# Fitting a minibinder to an alanine-rich helical surface

How does a binder grip a surface that offers so little side chain to hold? This site on an ESX-1 secretion-associated protein from Mycobacteriales is helical and rich in alanine, with larger nonpolar and charged residues scattered around it. A partner has to cover the nonpolar surface without stranding charged groups away from water.

Target sequence: MSEDAPEDWSPVGVEKAIYKAVQSIAKGVGVCSDAHAAFLEADREFDRQFALKYGAENCAAHERKYKAQLETMDARAKRDAAEVAYQWARQRMRALEAELEALRSIGVSVRQAYQNAGRGEY

The starting design is a 65-residue minibinder with two helices joined by a loop.

Starting sequence: MSKEEKEAFKSTEKQIKKLKKIVKWLKDNFGDEFGKENVKALEKRVDQIEKNAKKKKKKVEEEEQ

Computed backbone of the complex, before any changes:
């Protein structure tokens, strides 16, 4: 599995993989921005709903907090899901960038192997 | 339902739609089976959030009748 090129890693195959990674990264930039905005929006909505529910209660402050927590569990779940989606989108973008760098390095090795194989035919 | 309630449900539906688009990109761009399983779990969480939001909206609409 060293620098020799298996059939799966022909020069054309590597070029196709690079192109695919570049396209995924291009789309991912917008997705990460949208995911960040979606998390911030869900976070603000959770805060707004909690404040409304807390302020609507006429019981002791400790009890008001627990009631507001129960009544806003769905908004918190939405915020939490948005946060996870944002974190994974960021992590996936880092992985795609690393994959692209690896593919470029493989492409160099694949081209060298093909050039060396041609010379060895002599 | 009040104007505030209608706007809240509409905002929630819009946010869920955005979450679904993000999850779709994650599904399309994960390169290994472990990552795919994690994204499927997140998708189920988003689907449950949507189901709960629709159930709450339906209850409010029924109370107005």
């Amino acid at each position: 599995m060293s620098e020799d090129a298996p059939e799966d890693w022909s020069p054309v195959g590597v070029e196709k993989a690079i192109y695919k990674a570049v396209q995924s990264i291009a789309k991912g930039v917008g997705v990460c921005s949208d995911a960040h905005a979606a998390f911030l929006e869900a976070d603000r909505e959770f805060d707004r709903q909690f404040a409304l529910k807390y302020g609507a209660e006429n019981c002791a402050a400790h009890e008001r907090k627990y009631k507001a927590q129960l009544e806003t569990m769905d908004a918190r779940a939405k915020r939490d899901a948005a946060e996870v989606a944002y974190q994974w989108a960021r992590q996936r973008m880092r992985a795609l960038e690393a994959e692209l760098e690896a593919l470029r390095s493989i492409g160099v090795s694949v081209r060298q192997a093909y050039q060396n194989a041609g010379r060895g035919e002599y | 339902m009040s104007k505030e309630e209608k706007e809240a449900f509409k905002s929630t539906e819009k946010q869920i739609k955005k979450l679904k688009k993000i999850v779709k990109w994650l599904k399309d761009n994960f390169g290994d089976e472990f990552g795919k399983e994690n994204v499927k779990a997140l998708e189920k969480r988003v689907d449950q959030i949507e189901k709960n939001a629709k159930k709450k909206k339906k209850k409010v609409e029924e109370e107005e009748q």

Every complex described here is a computed model, and every binding outcome is a prediction drawn from such models rather than a measurement. Each variant is made from the best design so far, called the incumbent, and compared with it. Edits always refer to the binder.

## The loop and the first helix

What does Glu33Asp/Phe34Val do in the loop? Predicted affinity stays about level, and the starting design remains the incumbent. The edits shorten an acidic side chain and trade an aromatic ring for a small branched group. Neither position keeps a stable contact with the target before or after, which may be why the change matters so little.

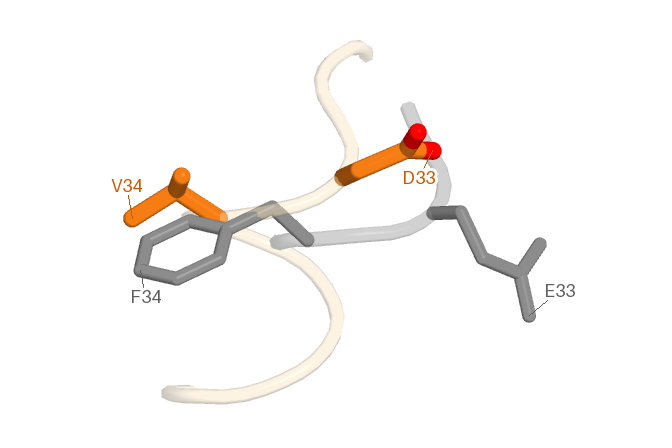
Glu33Asp/Phe34Val is shown with old side chains in gray and new ones in orange; target residues, blue in the close-ups, are too distant to appear here. Throughout, dashed lines are the polar contacts of just the one model drawn; the text follows the consensus of the predictions, so the two can differ.

How does Leu19Met, in the first helix, fare? It underperforms in silico by a wide margin and is set aside. Leucine rests against target Ala82, while the longer, more flexible methionine also reaches Ala81. Meanwhile, binder Ile49 loses touch with target Ala77. The helices may sit differently, but these small shifts do not readily explain so large a drop.

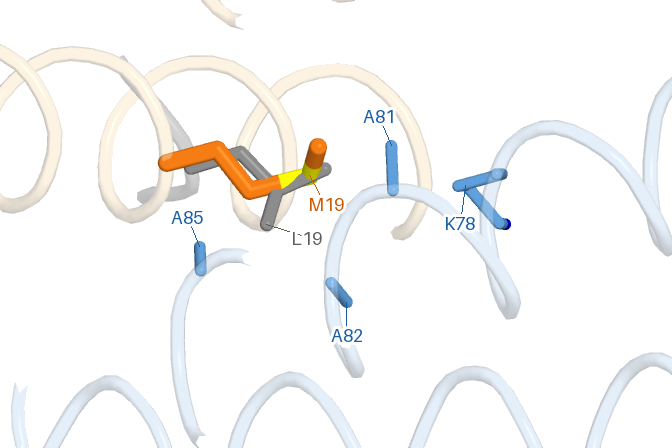
Leu19Met is shown beside target Lys78, Ala81, Ala82 and Ala85.

What happens with Leu19Met/Ile22Val, two edits about a helical turn apart? Predicted affinity rises, and this variant becomes the incumbent. Met19 again reaches target Ala81 and Ala82, while Val22 keeps isoleucine's contacts with target Val31, Ala35 and Ala85. Binder Thr12 gains a hydrogen bond to target Lys78, and binder Gln15 and Lys18 settle against target Ala42 and Asp34, respectively. Binder Val39 lets go of target Trp88, and binder Ile49 of target Ala77.

Since methionine alone does poorly, removing a carbon at position 22 may let the helix seat in a way that accommodates it. Valine is not tested without methionine.

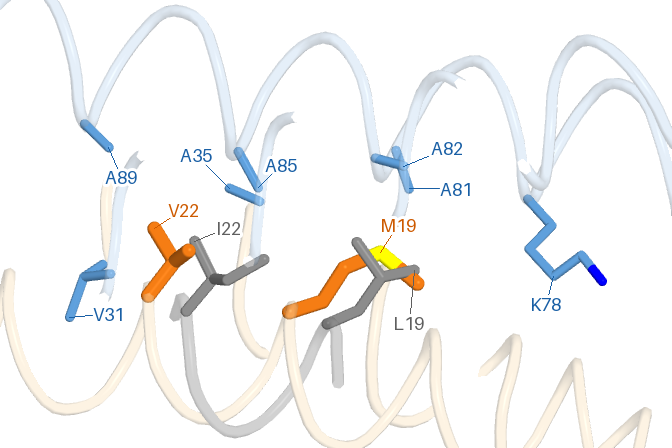
Leu19Met/Ile22Val is shown with target residues including Val31, Ala35, Ala81, Ala82 and Ala85.

What comes of Gln15Lys, which adds a positive charge to the first helix? Predicted affinity falls sharply. The incumbent's glutamine lies against target Ala42 and Lys78 and hydrogen-bonds to target Glu45 and Lys78. The variant cannot be placed reliably, so its contacts are unknown. An amide can both donate and accept hydrogen bonds, whereas charged lysine only donates and may repel target Lys78.

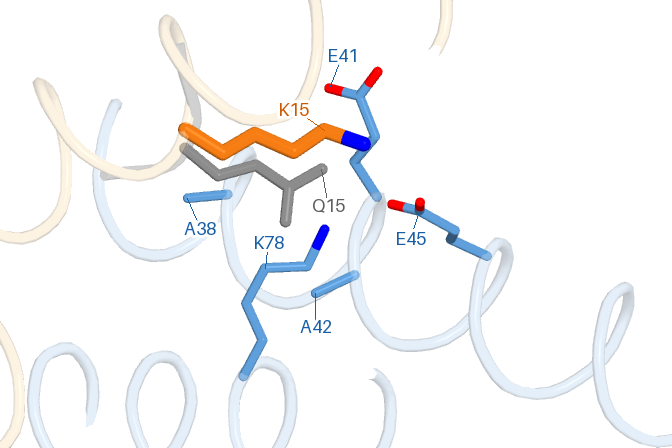
Gln15Lys is laid onto the earlier design's pose near target Glu41, Ala42, Glu45 and Lys78.

## The loop and its flanking helices

How does Glu33Asp/Phe34Val behave with Met19 and Val22 in place? It outperforms the incumbent in silico, and both edits are carried forward. Beforehand, Glu33 has no lasting contact and Phe34 only grazes target Trp88. Now Asp33 lies against target Gln91 and Arg92, forming a salt bridge with the arginine, and Val34 meets target Trp88 and Gln91.

The same pair is neutral in the starting design, so the first-helix edits plausibly position the loop where shorter side chains can engage. The credit cannot be divided between the two loop edits.

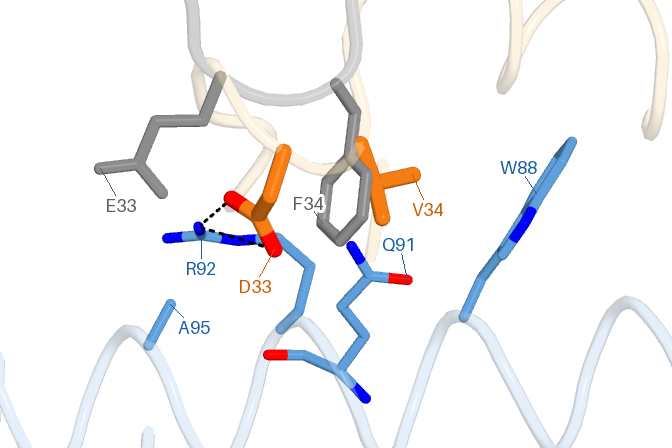
Glu33Asp/Phe34Val is shown with target Trp88, Gln91, Arg92 and Ala95.

What is the effect of Asp33His/Leu42Phe, in the loop and second helix? The variant underperforms badly in silico, and no dependable bound arrangement emerges. Histidine removes the negative charge that pairs with target Arg92. Phenylalanine puts a rigid ring where leucine fits against target Val84, Ala85 and Trp88. The lost charge, crowding or both could be responsible.

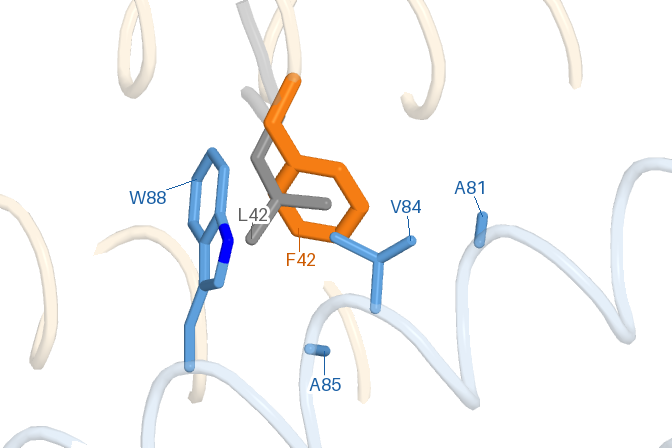
Leu42Phe is shown beside target Ala81, Val84, Ala85 and Trp88.

How does the first helix respond to Gln15Ile? Predicted affinity falls steeply, so glutamine stays. Isoleucine still touches target Glu41, Ala42 and Lys78, but gives up the contact with Ala38 and the hydrogen bond to Lys78. Binder Ser11 gains a hydrogen bond to target Glu41, while binder Asp33 loses its packing and salt bridge with target Arg92. Neither isoleucine nor lysine can accept a side-chain hydrogen bond, which suggests that this ability matters at position 15.

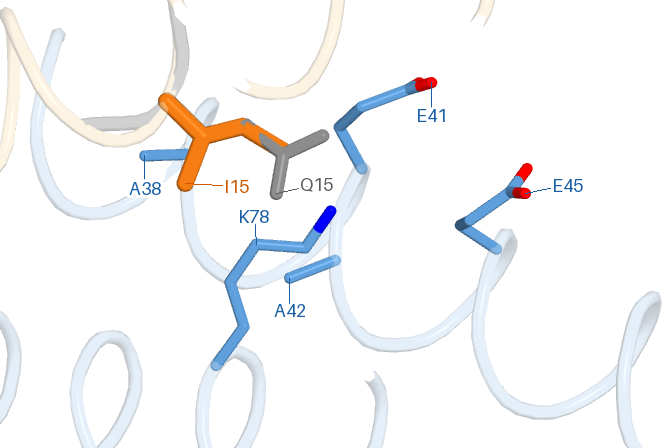
Gln15Ile is shown among target Ala38, Glu41, Ala42, Glu45 and Lys78.

## The nonpolar face and the turn beyond it

What does Ser11Gln/Trp25Tyr do to the first helix? It brings a large fall in predicted affinity and leaves the binder's placement uncertain. Ser11 merely brushes target Glu41. Trp25, however, spreads across target Lys27, Gly28, Val31, Ala89, Arg92, Met93 and Leu96, and hydrogen-bonds to the backbone of target Ser24. Tyrosine's smaller ring probably cannot reproduce that coverage and geometry, although the edit at position 11 may contribute.

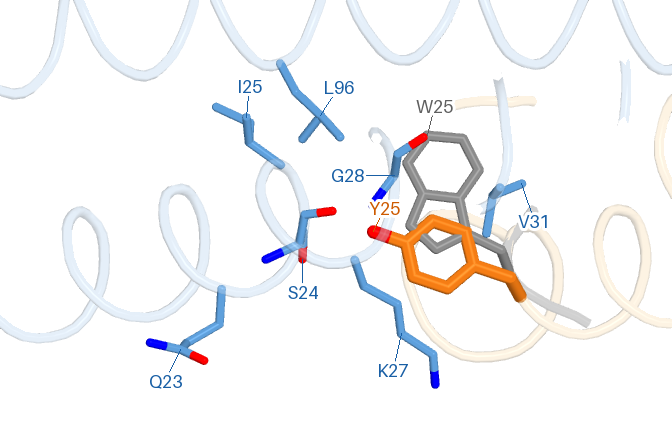
Trp25Tyr is overlaid on the earlier design's pose near target Ser24, Lys27, Gly28, Val31 and Leu96.

Where does Val22Ala/Ile49Met, with an edit in each helix, leave the design? It strongly underperforms in silico, with no trustworthy model of the complex. Alanine lacks the branches that valine sets against target Val31, Ala35 and Ala85, and may leave a gap. Methionine replaces the more rigid isoleucine beside target Lys78. Their effects cannot be separated here.

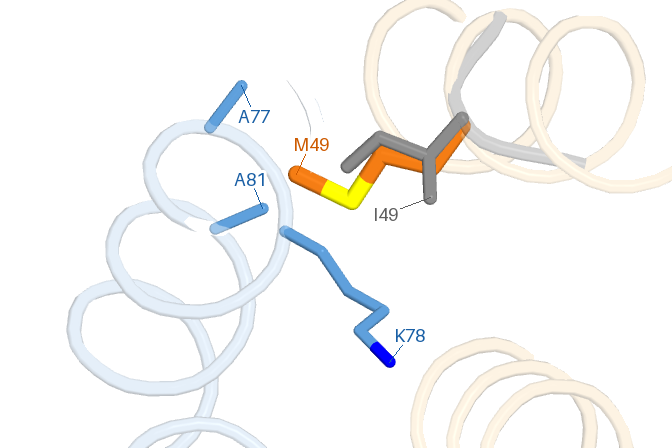
Ile49Met is laid onto the earlier design's pose beside target Ala77, Lys78 and Ala81.

What about a larger side chain, Val22Phe, on its own? Predicted affinity falls far below the incumbent's, and the binder finds no well-defined position. Valine's partners, target Val31, Ala35 and Ala85, have short side chains with little freedom to move aside. A phenyl ring there would probably hold the helices apart.

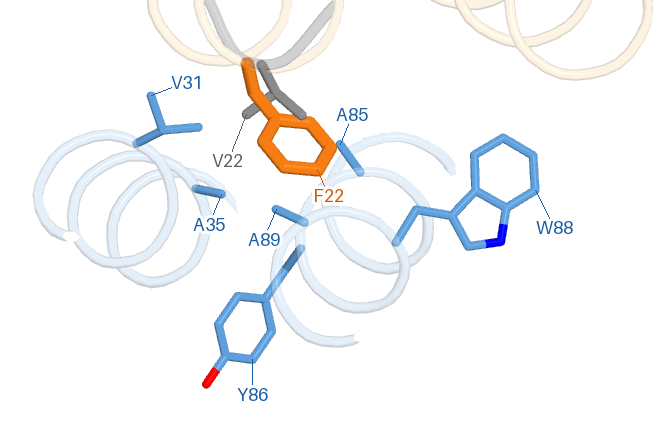
Val22Phe is overlaid on the earlier design's pose with target Val31, Ala35, Ala85, Tyr86, Trp88 and Ala89.

What does Phe30Leu change in the loop? Predicted affinity rises, making this variant the incumbent. Both the old ring and the smaller leucine make only glancing contact with target Arg92, but neighboring binder Asn29 now rests against target Leu96. Leucine may help indirectly by letting the loop settle differently, since its own contacts do not explain the gain.

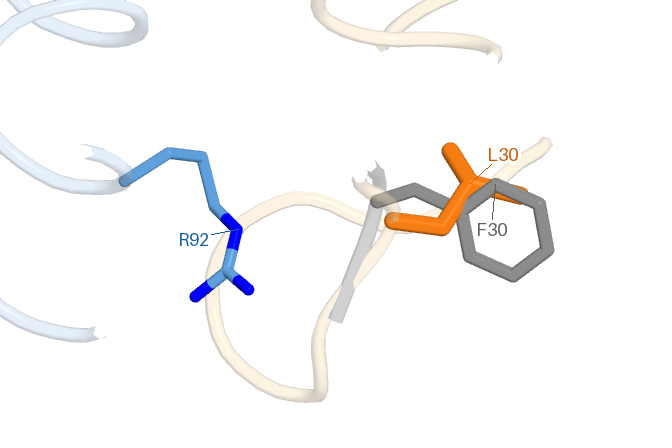
Phe30Leu is shown near target Arg92.

How does Val22Arg/Lys56Arg, placing an arginine in each helix, compare? It underperforms heavily in silico and yields no reliable pose. Lys56 has no persistent target contact, and its replacement keeps the charge. Arg22 would bring a long, charged side chain among target Val31, Ala35 and Ala85. That makes it the likelier cause, in keeping with the other substitutions for valine, though it is not isolated.

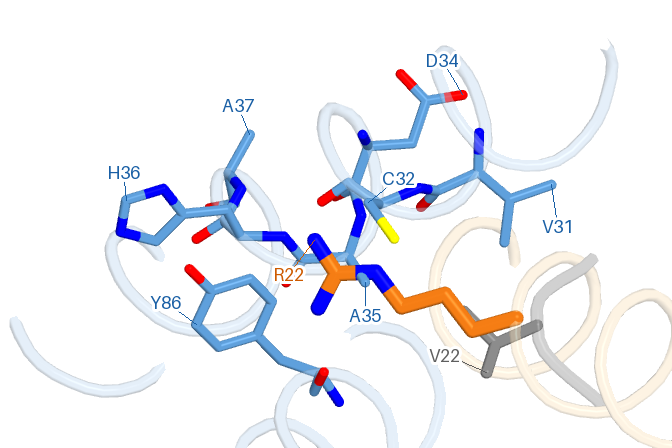
Val22Arg is laid onto the earlier design's pose near target Val31, Asp34, Ala35 and Tyr86.

What follows from Trp25Thr/Asp33Glu? Predicted affinity falls a long way, and the bound geometry is unresolved. Threonine is too small to span the surface that tryptophan covers, from target Gly28 and Val31 across to Met93 and Leu96. Glutamate keeps aspartate's charge, but its extra length could disturb the pairing with target Arg92. Both variants lacking Trp25 do poorly, although each carries a second edit.

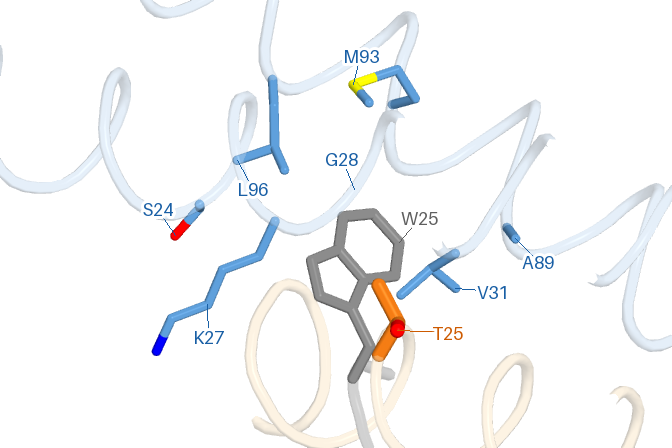
Trp25Thr is overlaid on the earlier design's pose among target Ser24, Gly28, Val31, Ala89, Met93 and Leu96.

## The second helix and its neighbors

What does Glu4Ile/Arg45Pro do to the two helices? The variant underperforms severely in silico and cannot be positioned with confidence. In the incumbent, Glu4 only skims target Arg48, and Arg45 lightly touches target Asp80, Ala81 and Val84. Such slight contacts hardly explain the result. Proline lacks the backbone amide hydrogen that a helix uses, so distortion of the second helix is a reasonable inference.

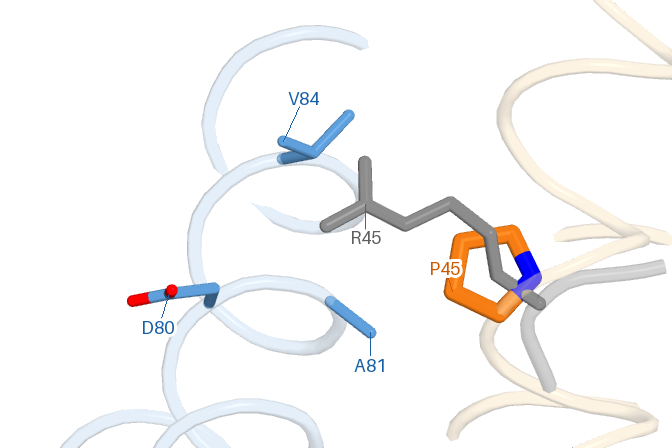
Arg45Pro is laid onto the earlier design's pose beside target Asp80, Ala81 and Val84.

How does Leu26Ile/Ile49Ser turn out? Predicted affinity falls markedly, with no clear binding arrangement. Leu26 lies against target Trp88 and Arg92, and isoleucine, branching closer to the backbone, may fit them less well. Serine removes most of the nonpolar surface that Ile49 offers target Lys78. Either edit could account for the loss.

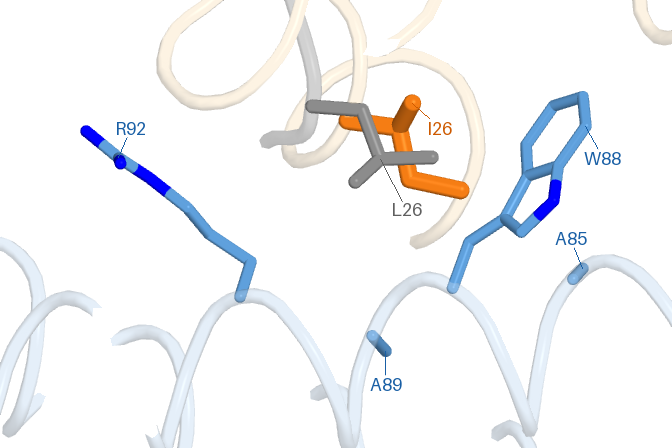
Leu26Ile is shown with target Ala85, Trp88, Ala89 and Arg92.

What happens when Val34Phe/Arg45Lys restores a ring to the loop and swaps one basic residue for another? The variant greatly underperforms in silico. Val34 sits against target Trp88 and Arg92, whereas phenylalanine finds no stable partner. Lys45 loses arginine's faint contacts, and binder Asp33 parts from target Gln91. The ring may keep the loop from seating, but the lysine cannot be ruled out.

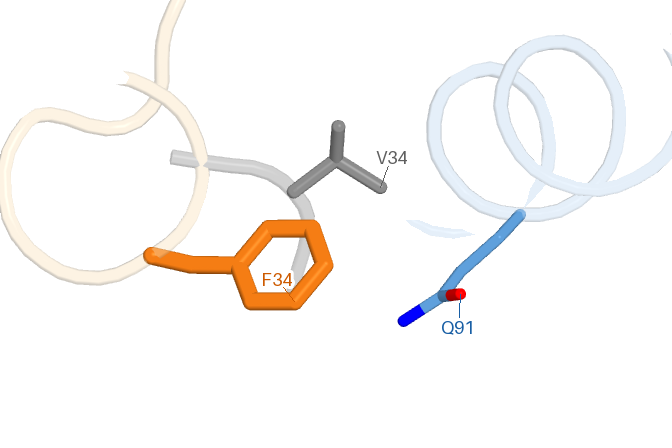
Val34Phe is shown near target Gln91, with the old binder laid onto the new pose.

And how does Val34Phe/Asn38Pro fare? Predicted affinity again falls sharply. Phe34 makes no lasting contact, while Pro38 touches target Trp88 as asparagine does. Binder Asn29 loses target Leu96, and binder Asp33 loses both target Gln91 and its salt bridge to Arg92. Loop contacts weaken in both variants that restore Phe34, pointing to the shared edit, though proline may also strain the second helix.

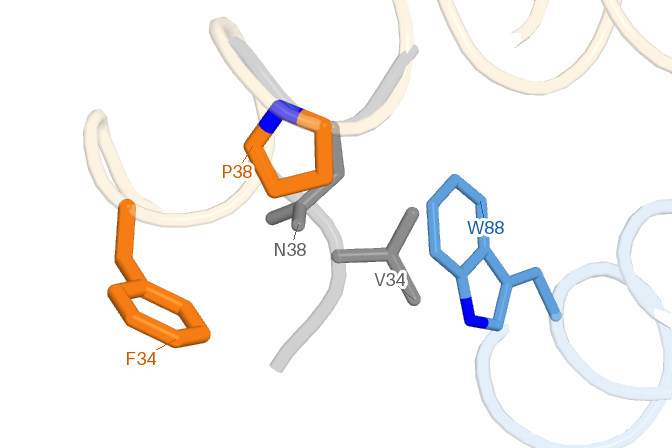
Val34Phe/Asn38Pro is shown beside target Trp88, with the old binder laid onto the new pose.

What does Asn38Arg/Ile49Thr do along the second helix? Predicted affinity is essentially unchanged, so the incumbent stays. Arg38 maintains the contact with target Trp88, and Thr49 the one with target Lys78. Binder Arg45 and Asn52 gain contacts with target Ala81 and Asp74, respectively, without a net benefit. Threonine branches as isoleucine does, and arginine can lie along an aromatic ring, which may explain the tolerance.

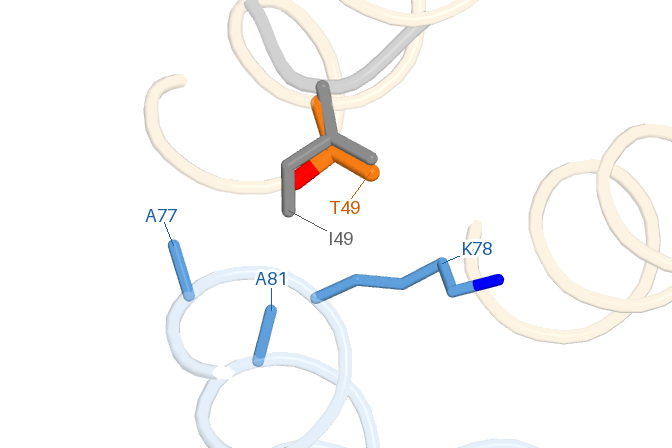
Ile49Thr is shown with target Ala77, Lys78 and Ala81.

## The interface as a whole

The best design overall carries Leu19Met/Ile22Val/Phe30Leu/Glu33Asp/Phe34Val. It far outperforms the starting design in silico, and its interface is predicted with confidence.

Final sequence: MSKEEKEAFKSTEKQIKKMKKVVKWLKDNLGDDVGKENVKALEKRVDQIEKNAKKKKKKVEEEEQ

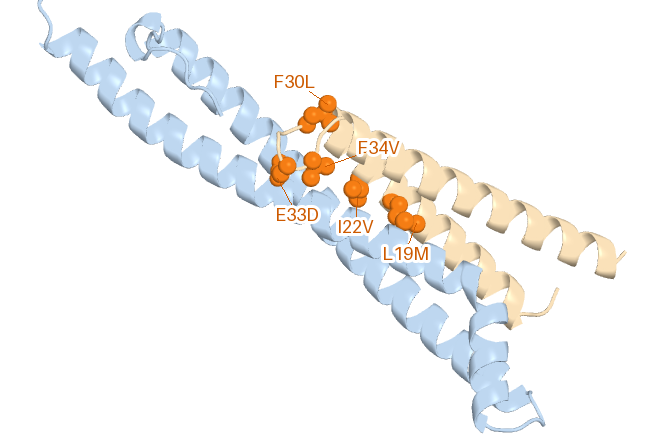
The final complex shows the target in pale blue and the binder in pale orange, with side chains that differ from the start as orange spheres.

The predictions favor a nonpolar face sized closely to the target's small residues. On the binder, that means valine at 22 together with methionine at 19, a broad tryptophan ring at 25, and leucines at 26 and 42 against target Trp88. The case for these last three rests on their contacts and on paired edits.

Around that face, the models favor specific polar partners: binder Thr12 and Gln15 hydrogen-bonding to target Lys78, binder Asn29 to target Ser24, and binder Asp33 pairing with target Arg92. The loop does best with aliphatic residues, leucine at 30 and valine at 34. Binder positions 38 and 49 allow some latitude, accepting arginine and threonine together.

The predictions argue against lysine or isoleucine at 15 and an aromatic ring at 22. With less certainty, because the edits come in pairs, they also disfavor alanine or arginine at 22, a smaller residue at 25, a return to phenylalanine at 34, and proline in the second helix.